# Lab notebook: a nanobody on the helix and loop of a STAS domain

## The surface under the binder

The target is a STAS domain-containing protein from Pseudonocardiaceae, possibly shown here as one domain of a longer chain. The binder, a nanobody, covers a largely nonpolar surface made of a helix, the loop that follows it and part of a neighboring strand. All structures and outcomes below were computed by a prediction model, and none has been tested at the bench.

Target sequence: MTLYTKVEMDDDEATVTLTGYAGQEAVLTLDQLISAVALLPVRRLVFDLERLTALPSAGIRSLLMAHQTAGPGLRIEITGARGAVAETIQLSGFSGVSAPPIALVA

Starting nanobody sequence: QVQLVESGGGLVQAGGSLRLSCAVSGRTSSDYVAGWFRQAPGKEREFVAGIIRTVDITYVADSAKGRFTISRDNAKNSVYLQMDSLKPEDTALYYCAAIDLKKAKKISAEGSYEYWGQGTQVTVSS

The predicted pose of the binder on its target:
Amino acid sequence: MTLYTKVEMDDDEATVTLTGYAGQEAVLTLDQLISAVALLPVRRLVFDLERLTALPSAGIRSLLMAHQTAGPGLRIEITGARGAVAETIQLSGFSGVSAPPIALVA
Amino acid sequence: QVQLVESGGGLVQAGGSLRLSCAVSGRTSSDYVAGWFRQAPGKEREFVAGIIRTVDITYVADSAKGRFTISRDNAKNSVYLQMDSLKPEDTALYYCAAIDLKKAKKISAEGSYEYWGQGTQVTVSS
Repeated sequence: MTLYTKVEMDDDEATVTLTGYAGQEAVLTLDQLISAVALLPVRRLVFDLERLTALPSAGIRSLLMAHQTAGPGLRIEITGARGAVAETIQLSGFSGVSAPPIALVA
Repeated sequence: QVQLVESGGGLVQAGGSLRLSCAVSGRTSSDYVAGWFRQAPGKEREFVAGIIRTVDITYVADSAKGRFTISRDNAKNSVYLQMDSLKPEDTALYYCAAIDLKKAKKISAEGSYEYWGQGTQVTVSS
């Protein structure tokens, strides 16, 4: 089972697409990726989870922490979460915080 | 200590190509950010391109986009800047810079980098 990542940049926006199934070892890889993409000189960074079928709770917390703690001049968004990933985000209570909303697939 | 040694500069006609190399030696983590900066006479040093080694993410400044490509060779612990379609305004002293990923801030920010080479001159004649 493998997590695939793709980074695309357009103007002042970067999109990080996460695809597939992520086990516990993917959490460390995800943390490295988040740290790296945060260095890009963009104003908007979007994590697209539409094709992500599973991610451990620790990995979801890493994405949520990045979303909530982005520095000035950078907006980090999380979009497209489905199924178990969307449920874990909802159960974390994240939707009730003052950070920008996460766009879940209805 | 980390040392950076640039090479590959020289004189080239407009429209030509050069490949700059930056050899990285000494104690580094496997996770580093490397960048190329340039300084033309009378101007401030400016970012050209950068690479984040472990995830192979690159960024090229708008002035060089489509003409310059940054790459790496992990076996030789080297970073390269391929410069195509060179213009006289590309004439500058080109510097290689690096920092451990954990210490890095923005990839394009000069102040983010801890280690610097001595520079290699690129001169583009019209």

Residues are numbered sequentially along each chain, not by an antibody scheme. On the target, the helix contributes Q32, L33, S35, A36, V37, A38 and L39, the loop L40, P41 and V42, and the strand V7 and M9.

In the starting model, the binder's CDR1 residue D31 hydrogen-bonded to the target's Q32. From CDR2, I52 lay against A36 and L39, I57 against L40, and Y59 against M9 and P41. From CDR3, A104 touched L39, while the K106 side chain hydrogen-bonded to the backbone of A38 and L40. I107 paired backbone to backbone with L39 and also covered L39 and P41. This design was the first reference.

## CDR3 over L39, with its CDR2 neighbors

Round 1. Under Y59Q + I107Y + S108T, the predicted affinity of this binder moved sharply downward. In the reference, Y59 covered the target's M9 and P41, I107 covered L39 and P41, and S108 only grazed P41. None of the three new side chains was placed with confidence. Polar glutamine probably suits the nonpolar M9 and P41 less well than tyrosine's ring, but the three mutations cannot be separated. The reference stayed.

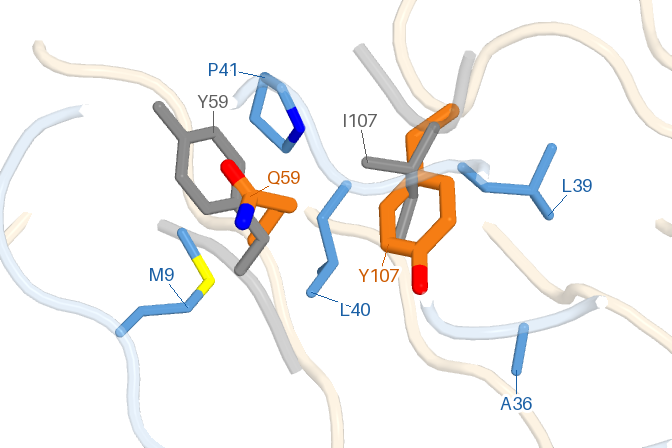
Close-up of Y59Q and I107Y, with the old side chains in gray, the new ones in orange and the target's M9, A36, L39, L40 and P41 in blue. The close-ups each come from a single predicted structure, whose polar contacts are dashed; the text counts only contacts that most of the models share.

Round 2. Relative to the reference, A104V was predicted to bind much worse. This CDR3 alanine sat against the target's L39, and the valine that replaced it had no dependable position in the model. With only one mutation made, the predicted loss belongs to it. Valine is larger than alanine, so a likely reason is that there was little room to spare beside L39. The alanine was kept.

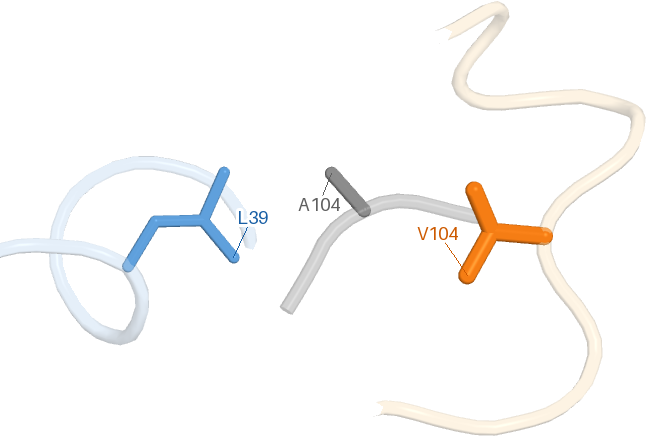
Close-up of A104V, laid onto the earlier design's pose, with the target's L39.

Round 3. Taken together, I57E + L101G + I107V gave a variant expected to bind the target far less tightly than the reference. I57 had rested on the target's L40, L101 had skimmed A36 and L39, and I107 had covered L39 and P41. The model was unsure of all three replacements. Glutamate brings a negative charge to nonpolar L40, which may have hurt, though glycine also removed a side chain in the same round. The reference was unchanged.

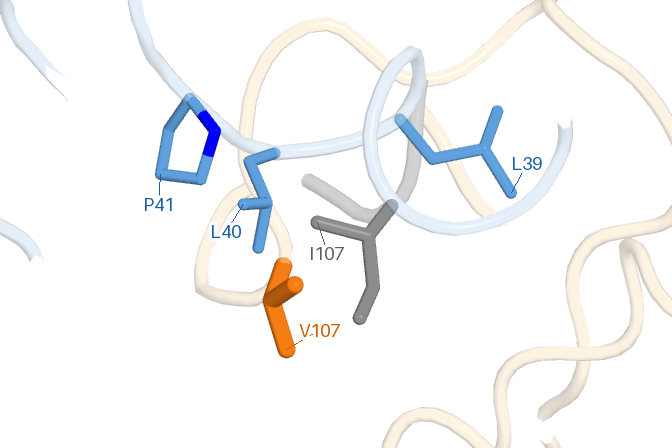
Close-up of I107V, with the target's L39, L40 and P41.

## CDR2 and CDR3 around the P41 loop

Round 4. In silico, the affinity of the I52L + Y59R variant declined steeply relative to the reference. I52 had touched the target's A36 and L39, and Y59 had covered M9 and P41; neither new side chain settled reliably. Arginine's positive charge is a plausible problem beside M9 and P41, but the share due to I52L is unknown. Neither mutation was carried forward.

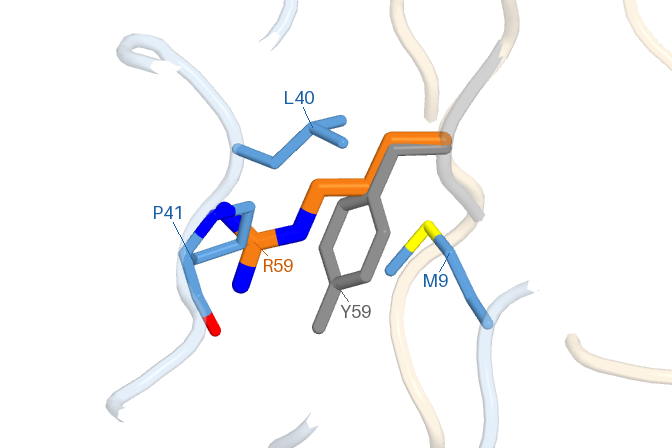
Close-up of Y59R, laid onto the earlier design's pose, with the target's M9, L40 and P41.

Round 5. Under I57V + Y59T + I107T, the predicted affinity moved sharply downward. The reference side chains had covered the target's L40 (I57), M9 and P41 (Y59), and L39 and P41 (I107), and confidence in all three positions was lost. Threonine is smaller and more polar than either tyrosine or isoleucine, so nonpolar cover was probably given up at 59, 107 or both. The reference stayed.

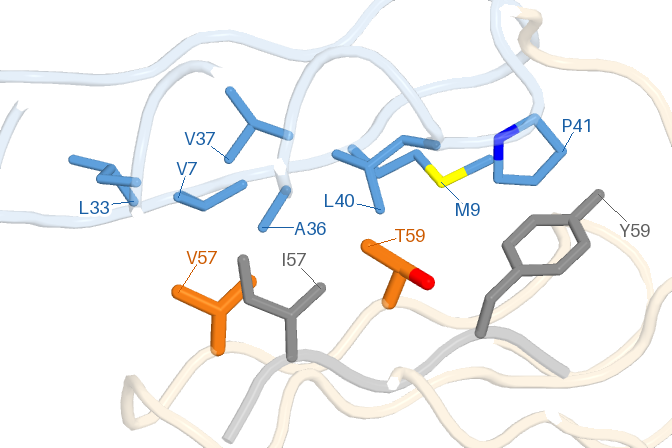
Close-up of I57V and Y59T, with the target's V7, M9, L33, A36, V37, L40 and P41.

Round 6. Relative to the reference, T58I + Y59W + I107V was predicted to bind much worse. T58 had only brushed the target's M9, whereas Y59 and I107 were well engaged with M9, P41 and L39. Tryptophan is aromatic and valine is nonpolar, so loss of either property does not account for the result. With no trustworthy placement for the new residues, the cause stays open. The reference was retained.

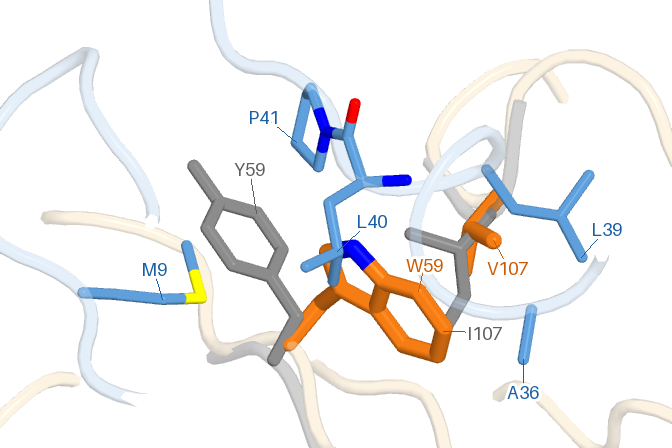
Close-up of Y59W and I107V, laid onto the earlier design's pose, with the target's M9, A36, L39, L40 and P41.

Round 7. The Y59I + K106L variant was expected to bind the target far less tightly than the reference. K106 had reached the backbone of the target's A38 and L40 with its side chain while also lying along L39. Leucine can cover L39 but cannot form those hydrogen bonds, which may explain part of the loss. Y59I changed at the same time, and neither residue was confidently placed. Both were dropped.

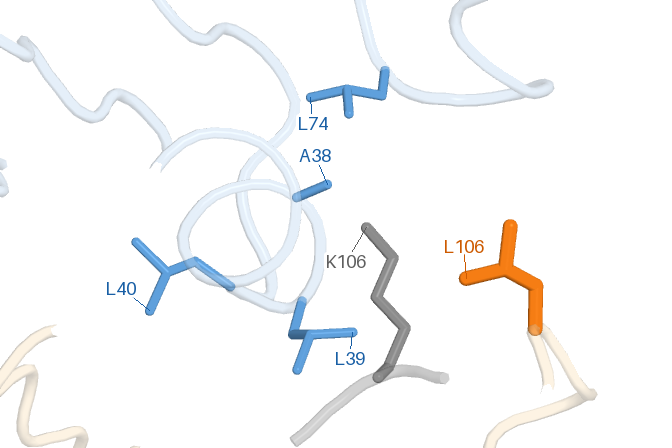
Close-up of K106L, laid onto the earlier design's pose, with the target's A38, L39, L40 and L74.

Round 8. In silico, the affinity of the D31L + I52M + I107Y variant declined steeply relative to the reference. D31 had hydrogen-bonded to the target's Q32, I52 had touched A36 and L39, and I107 had covered L39 and P41. Leucine's side chain cannot hydrogen-bond to Q32, so that link was probably lost, but the mutations were not tested apart. The model placed none of them firmly, and the reference stood.

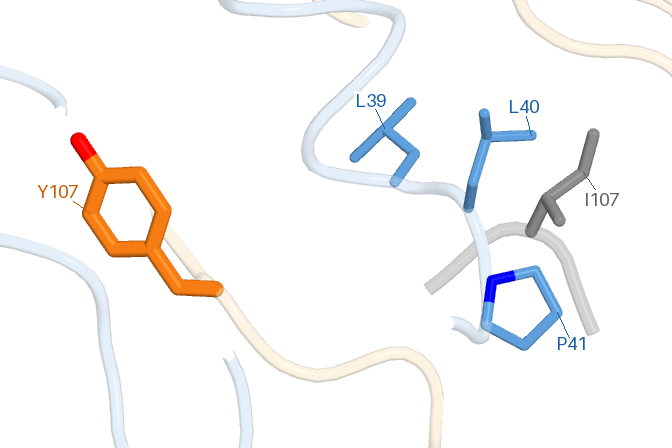
Close-up of I107Y, laid onto the earlier design's pose, with the target's L39, L40 and P41.

Round 9. Under Y59K + L101I + I107K, the predicted affinity moved downward, a plain loss. The two lysines replaced side chains that had covered the target's M9 and P41 (Y59) and L39 and P41 (I107). Charge at these nonpolar contacts is a reasonable suspect. L101I, where leucine had only skimmed A36 and L39, was a milder change. No new side chain had a reliable position, and the reference stayed.

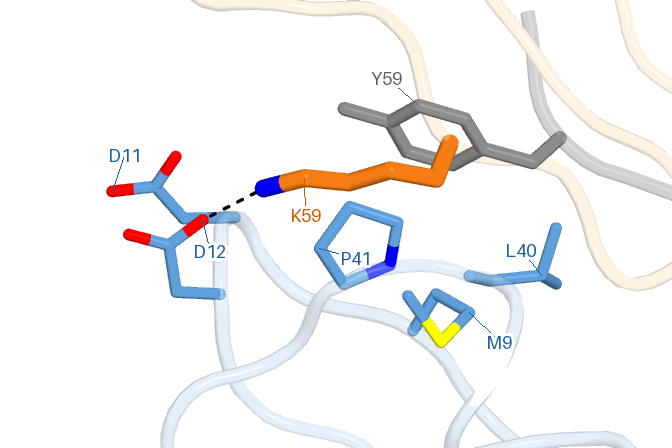
Close-up of Y59K, with the target's M9, D11, D12, L40 and P41.

## CDR2 along the helix

Round 10. Relative to the reference, I57V was predicted to bind about the same. Isoleucine had rested on the target's L40; valine touched both V37 and L40, and the binder's V55 came to lie against Q32. Valine is slightly smaller but equally nonpolar, which probably explains the small effect. It also suggests that I57V was not the main fault in round 5. The reference kept its isoleucine.

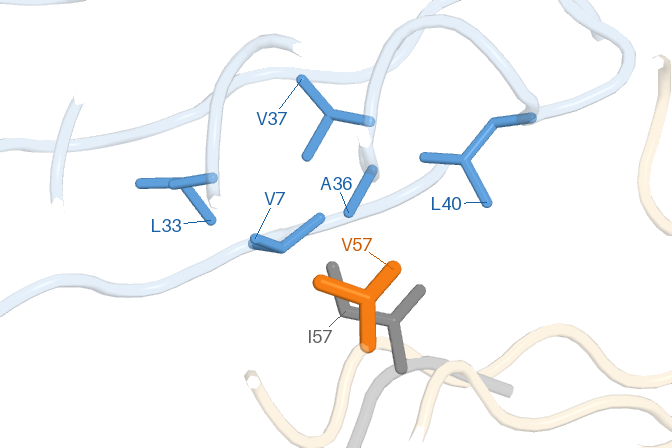
Close-up of I57V, with the target's V7, L33, A36, V37 and L40.

Round 11. Taken alone, the I52V variant was expected to bind the target more tightly than the reference. V52 kept its contact with the target's A36 but gave up the one with L39. Around it, the binder's V55 gained contact with Q32, and I57 with L33 and A36. The smaller side chain may have let its neighbors sit closer to the helix. I52V was carried forward in the new reference.

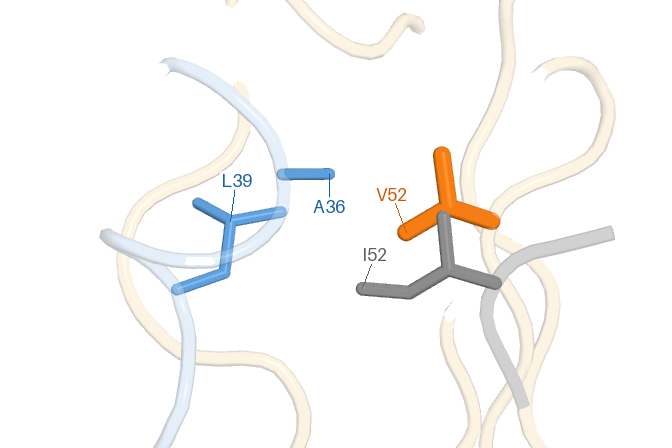
Close-up of I52V, with the target's A36 and L39.

Round 12. In silico, the affinity of the Y59K variant declined steeply relative to the reference. Y59 now covered the target's M9, L40 and P41, and the lysine had no confident placement there. This was the only mutation, so the predicted loss is its own. A positive charge facing three nonpolar residues is the likely reason. Tyrosine was kept.

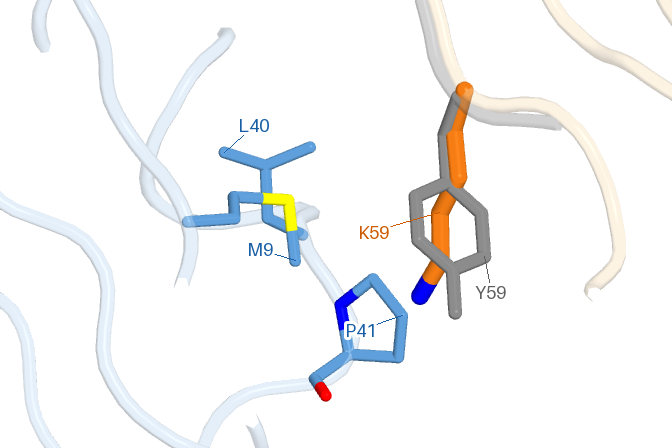
Close-up of Y59K, laid onto the earlier design's pose, with the target's M9, L40 and P41.

Round 13. Under V55Y + K105W, the predicted affinity moved downward, again a plain loss. V55 had lain against the target's Q32 and L33. Y55 added contact with A36 and hydrogen bonds to Q32 and to the backbone of T29 and L33, while W105, like K105, did little more than graze the helix. Elsewhere, I57 lost L33 and V37, and K106 lost its bond to A38. Those losses may have outweighed the gains. The reference stayed.

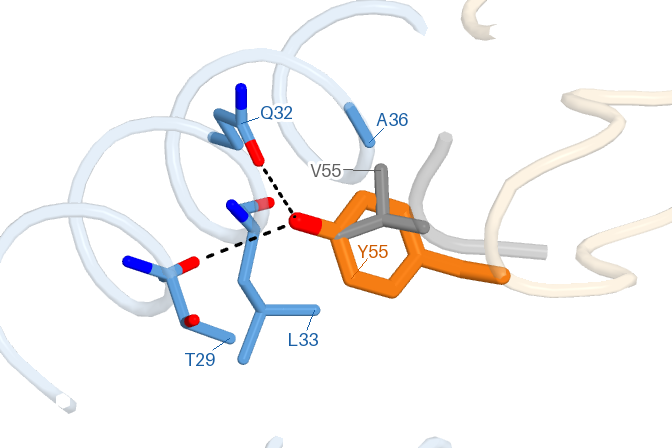
Close-up of V55Y, with the target's T29, Q32, L33 and A36.

Round 14. Relative to the reference, V55F was predicted to bind about the same. Phenylalanine kept the target's Q32 and L33 and added T29 and A36, but I57 let go of L33, A36 and V37. The larger ring probably gained cover at its neighbor's expense. Valine remained in the reference.

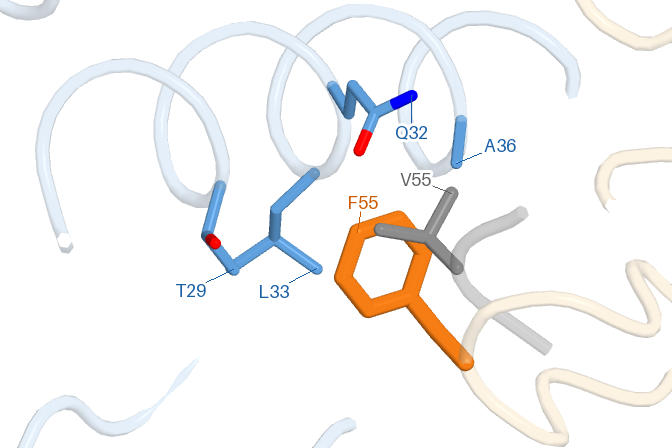
Close-up of V55F, with the target's T29, Q32, L33 and A36.

## Both loops across the helix and P41

Round 15. The I57L + L101F variant was expected to bind the target more tightly than the reference. L57 held on to the target's V7, A36, V37 and L40, losing only L33. In CDR3, residue 101 had touched S35; as phenylalanine it also covered A36 and L39. The broad aromatic ring probably added nonpolar cover, but the pair was not split, so the credit is shared. Both mutations joined the reference.

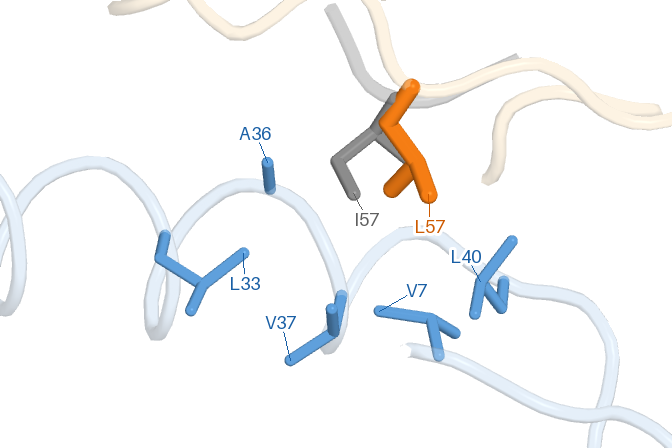
Close-up of I57L, with the target's V7, L33, A36, V37 and L40.

Round 16. In silico, the affinity of the L57M + Y59R + I107F variant declined steeply relative to the reference. L57 had covered V7, A36, V37 and L40 on the target, Y59 had covered M9, L40 and P41, and I107 had lain on L39. All three positions became uncertain. Arginine's charge among nonpolar residues is again a possible cause, though not an isolated one. The reference was unchanged.

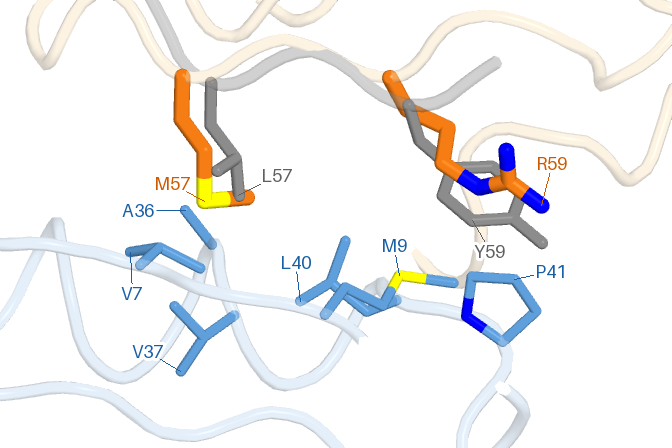
Close-up of L57M and Y59R, with the target's V7, M9, A36, V37, L40 and P41.

Round 17. Under T54I + S108D + A109T, the predicted affinity moved upward. T54 had just grazed the target's Q32, and isoleucine made a fuller contact there, probably through its larger nonpolar side chain. D108 touched P41 as S108 had, and residue 109 had no steady contact before or after. The contacts point to position 54, but the three were never separated. All were carried forward.

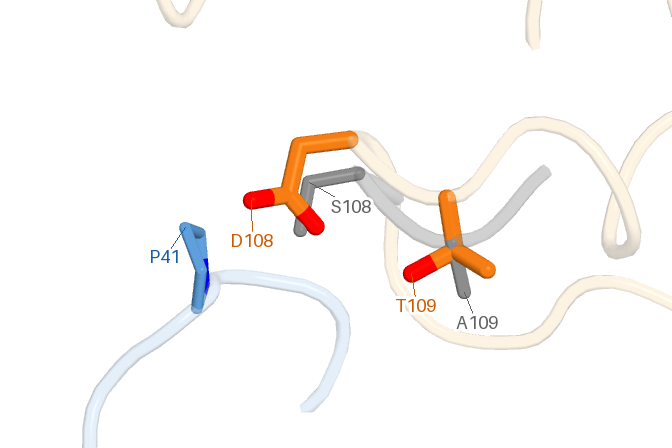
Close-up of S108D and A109T, with the target's P41.

Round 18. Relative to the reference, V55H + Y59L + K106Y was predicted to bind much worse. V55 had touched the target's Q32, Y59 had covered M9, L40 and P41, and K106 had bonded to the backbone of A38 and L40. Replacing K106 removed its flexible, charged side chain, which may have cost those bonds. With all three residues poorly placed, the loss cannot be assigned. The reference stayed.

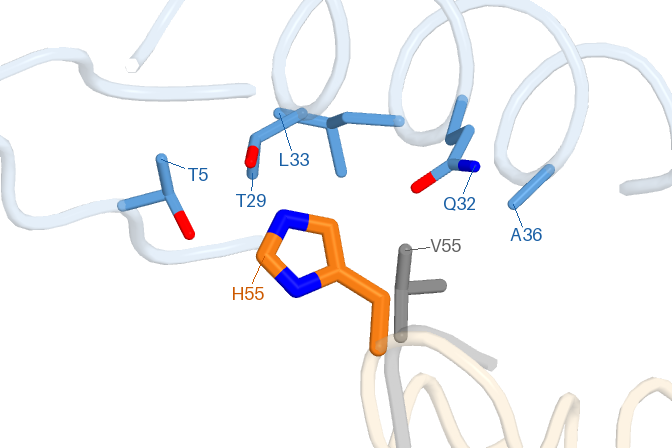
Close-up of V55H, with the target's T5, T29, Q32, L33 and A36.

## The whole interface, and what this target wants

The best design by prediction was the round 17 variant, which carries I52V + T54I + I57L + L101F + S108D + A109T. It was predicted to bind far better than the starting nanobody, with moderate confidence in the modelled interface.

Final nanobody sequence: QVQLVESGGGLVQAGGSLRLSCAVSGRTSSDYVAGWFRQAPGKEREFVAGIVRIVDLTYVADSAKGRFTISRDNAKNSVYLQMDSLKPEDTALYYCAAIDFKKAKKIDTEGSYEYWGQGTQVTVSS

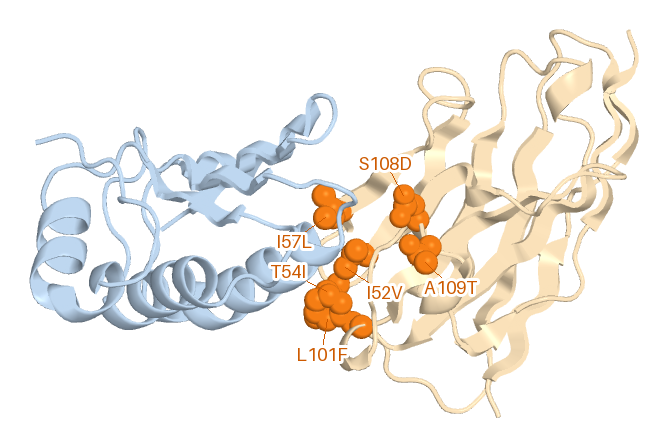
The whole final complex, with the target in pale blue, the binder in pale orange and the side chains that differ from the start as orange spheres.

The predictions favor a binder that lays nonpolar side chains along the target's helix and keeps a few exact contacts at the loop after it. In CDR2, position 52 favored compact valine against A36. Position 57 suited aliphatic residues: valine matched isoleucine, and leucine came with a gain shared with L101F. Isoleucine at 54 and phenylalanine at 101 look useful against Q32 and the L39 side of the helix, though each arrived with other mutations. At 55, larger aromatic residues brought no predicted benefit, so valine is the simpler choice.

Y59 is best left alone. Lysine there was costly by itself, and every other replacement appeared only in variants predicted to be worse. A104 should stay small, since valine alone was predicted to be harmful. K106 and I107 are also best kept, for the lysine's bonds to the backbone of A38 and L40 and the isoleucine's cover of L39, although their replacements were never tested singly. Above all, the predictions advise against placing a positive charge over M9, L40 and P41, and against adding bulk beside L39 at position 104.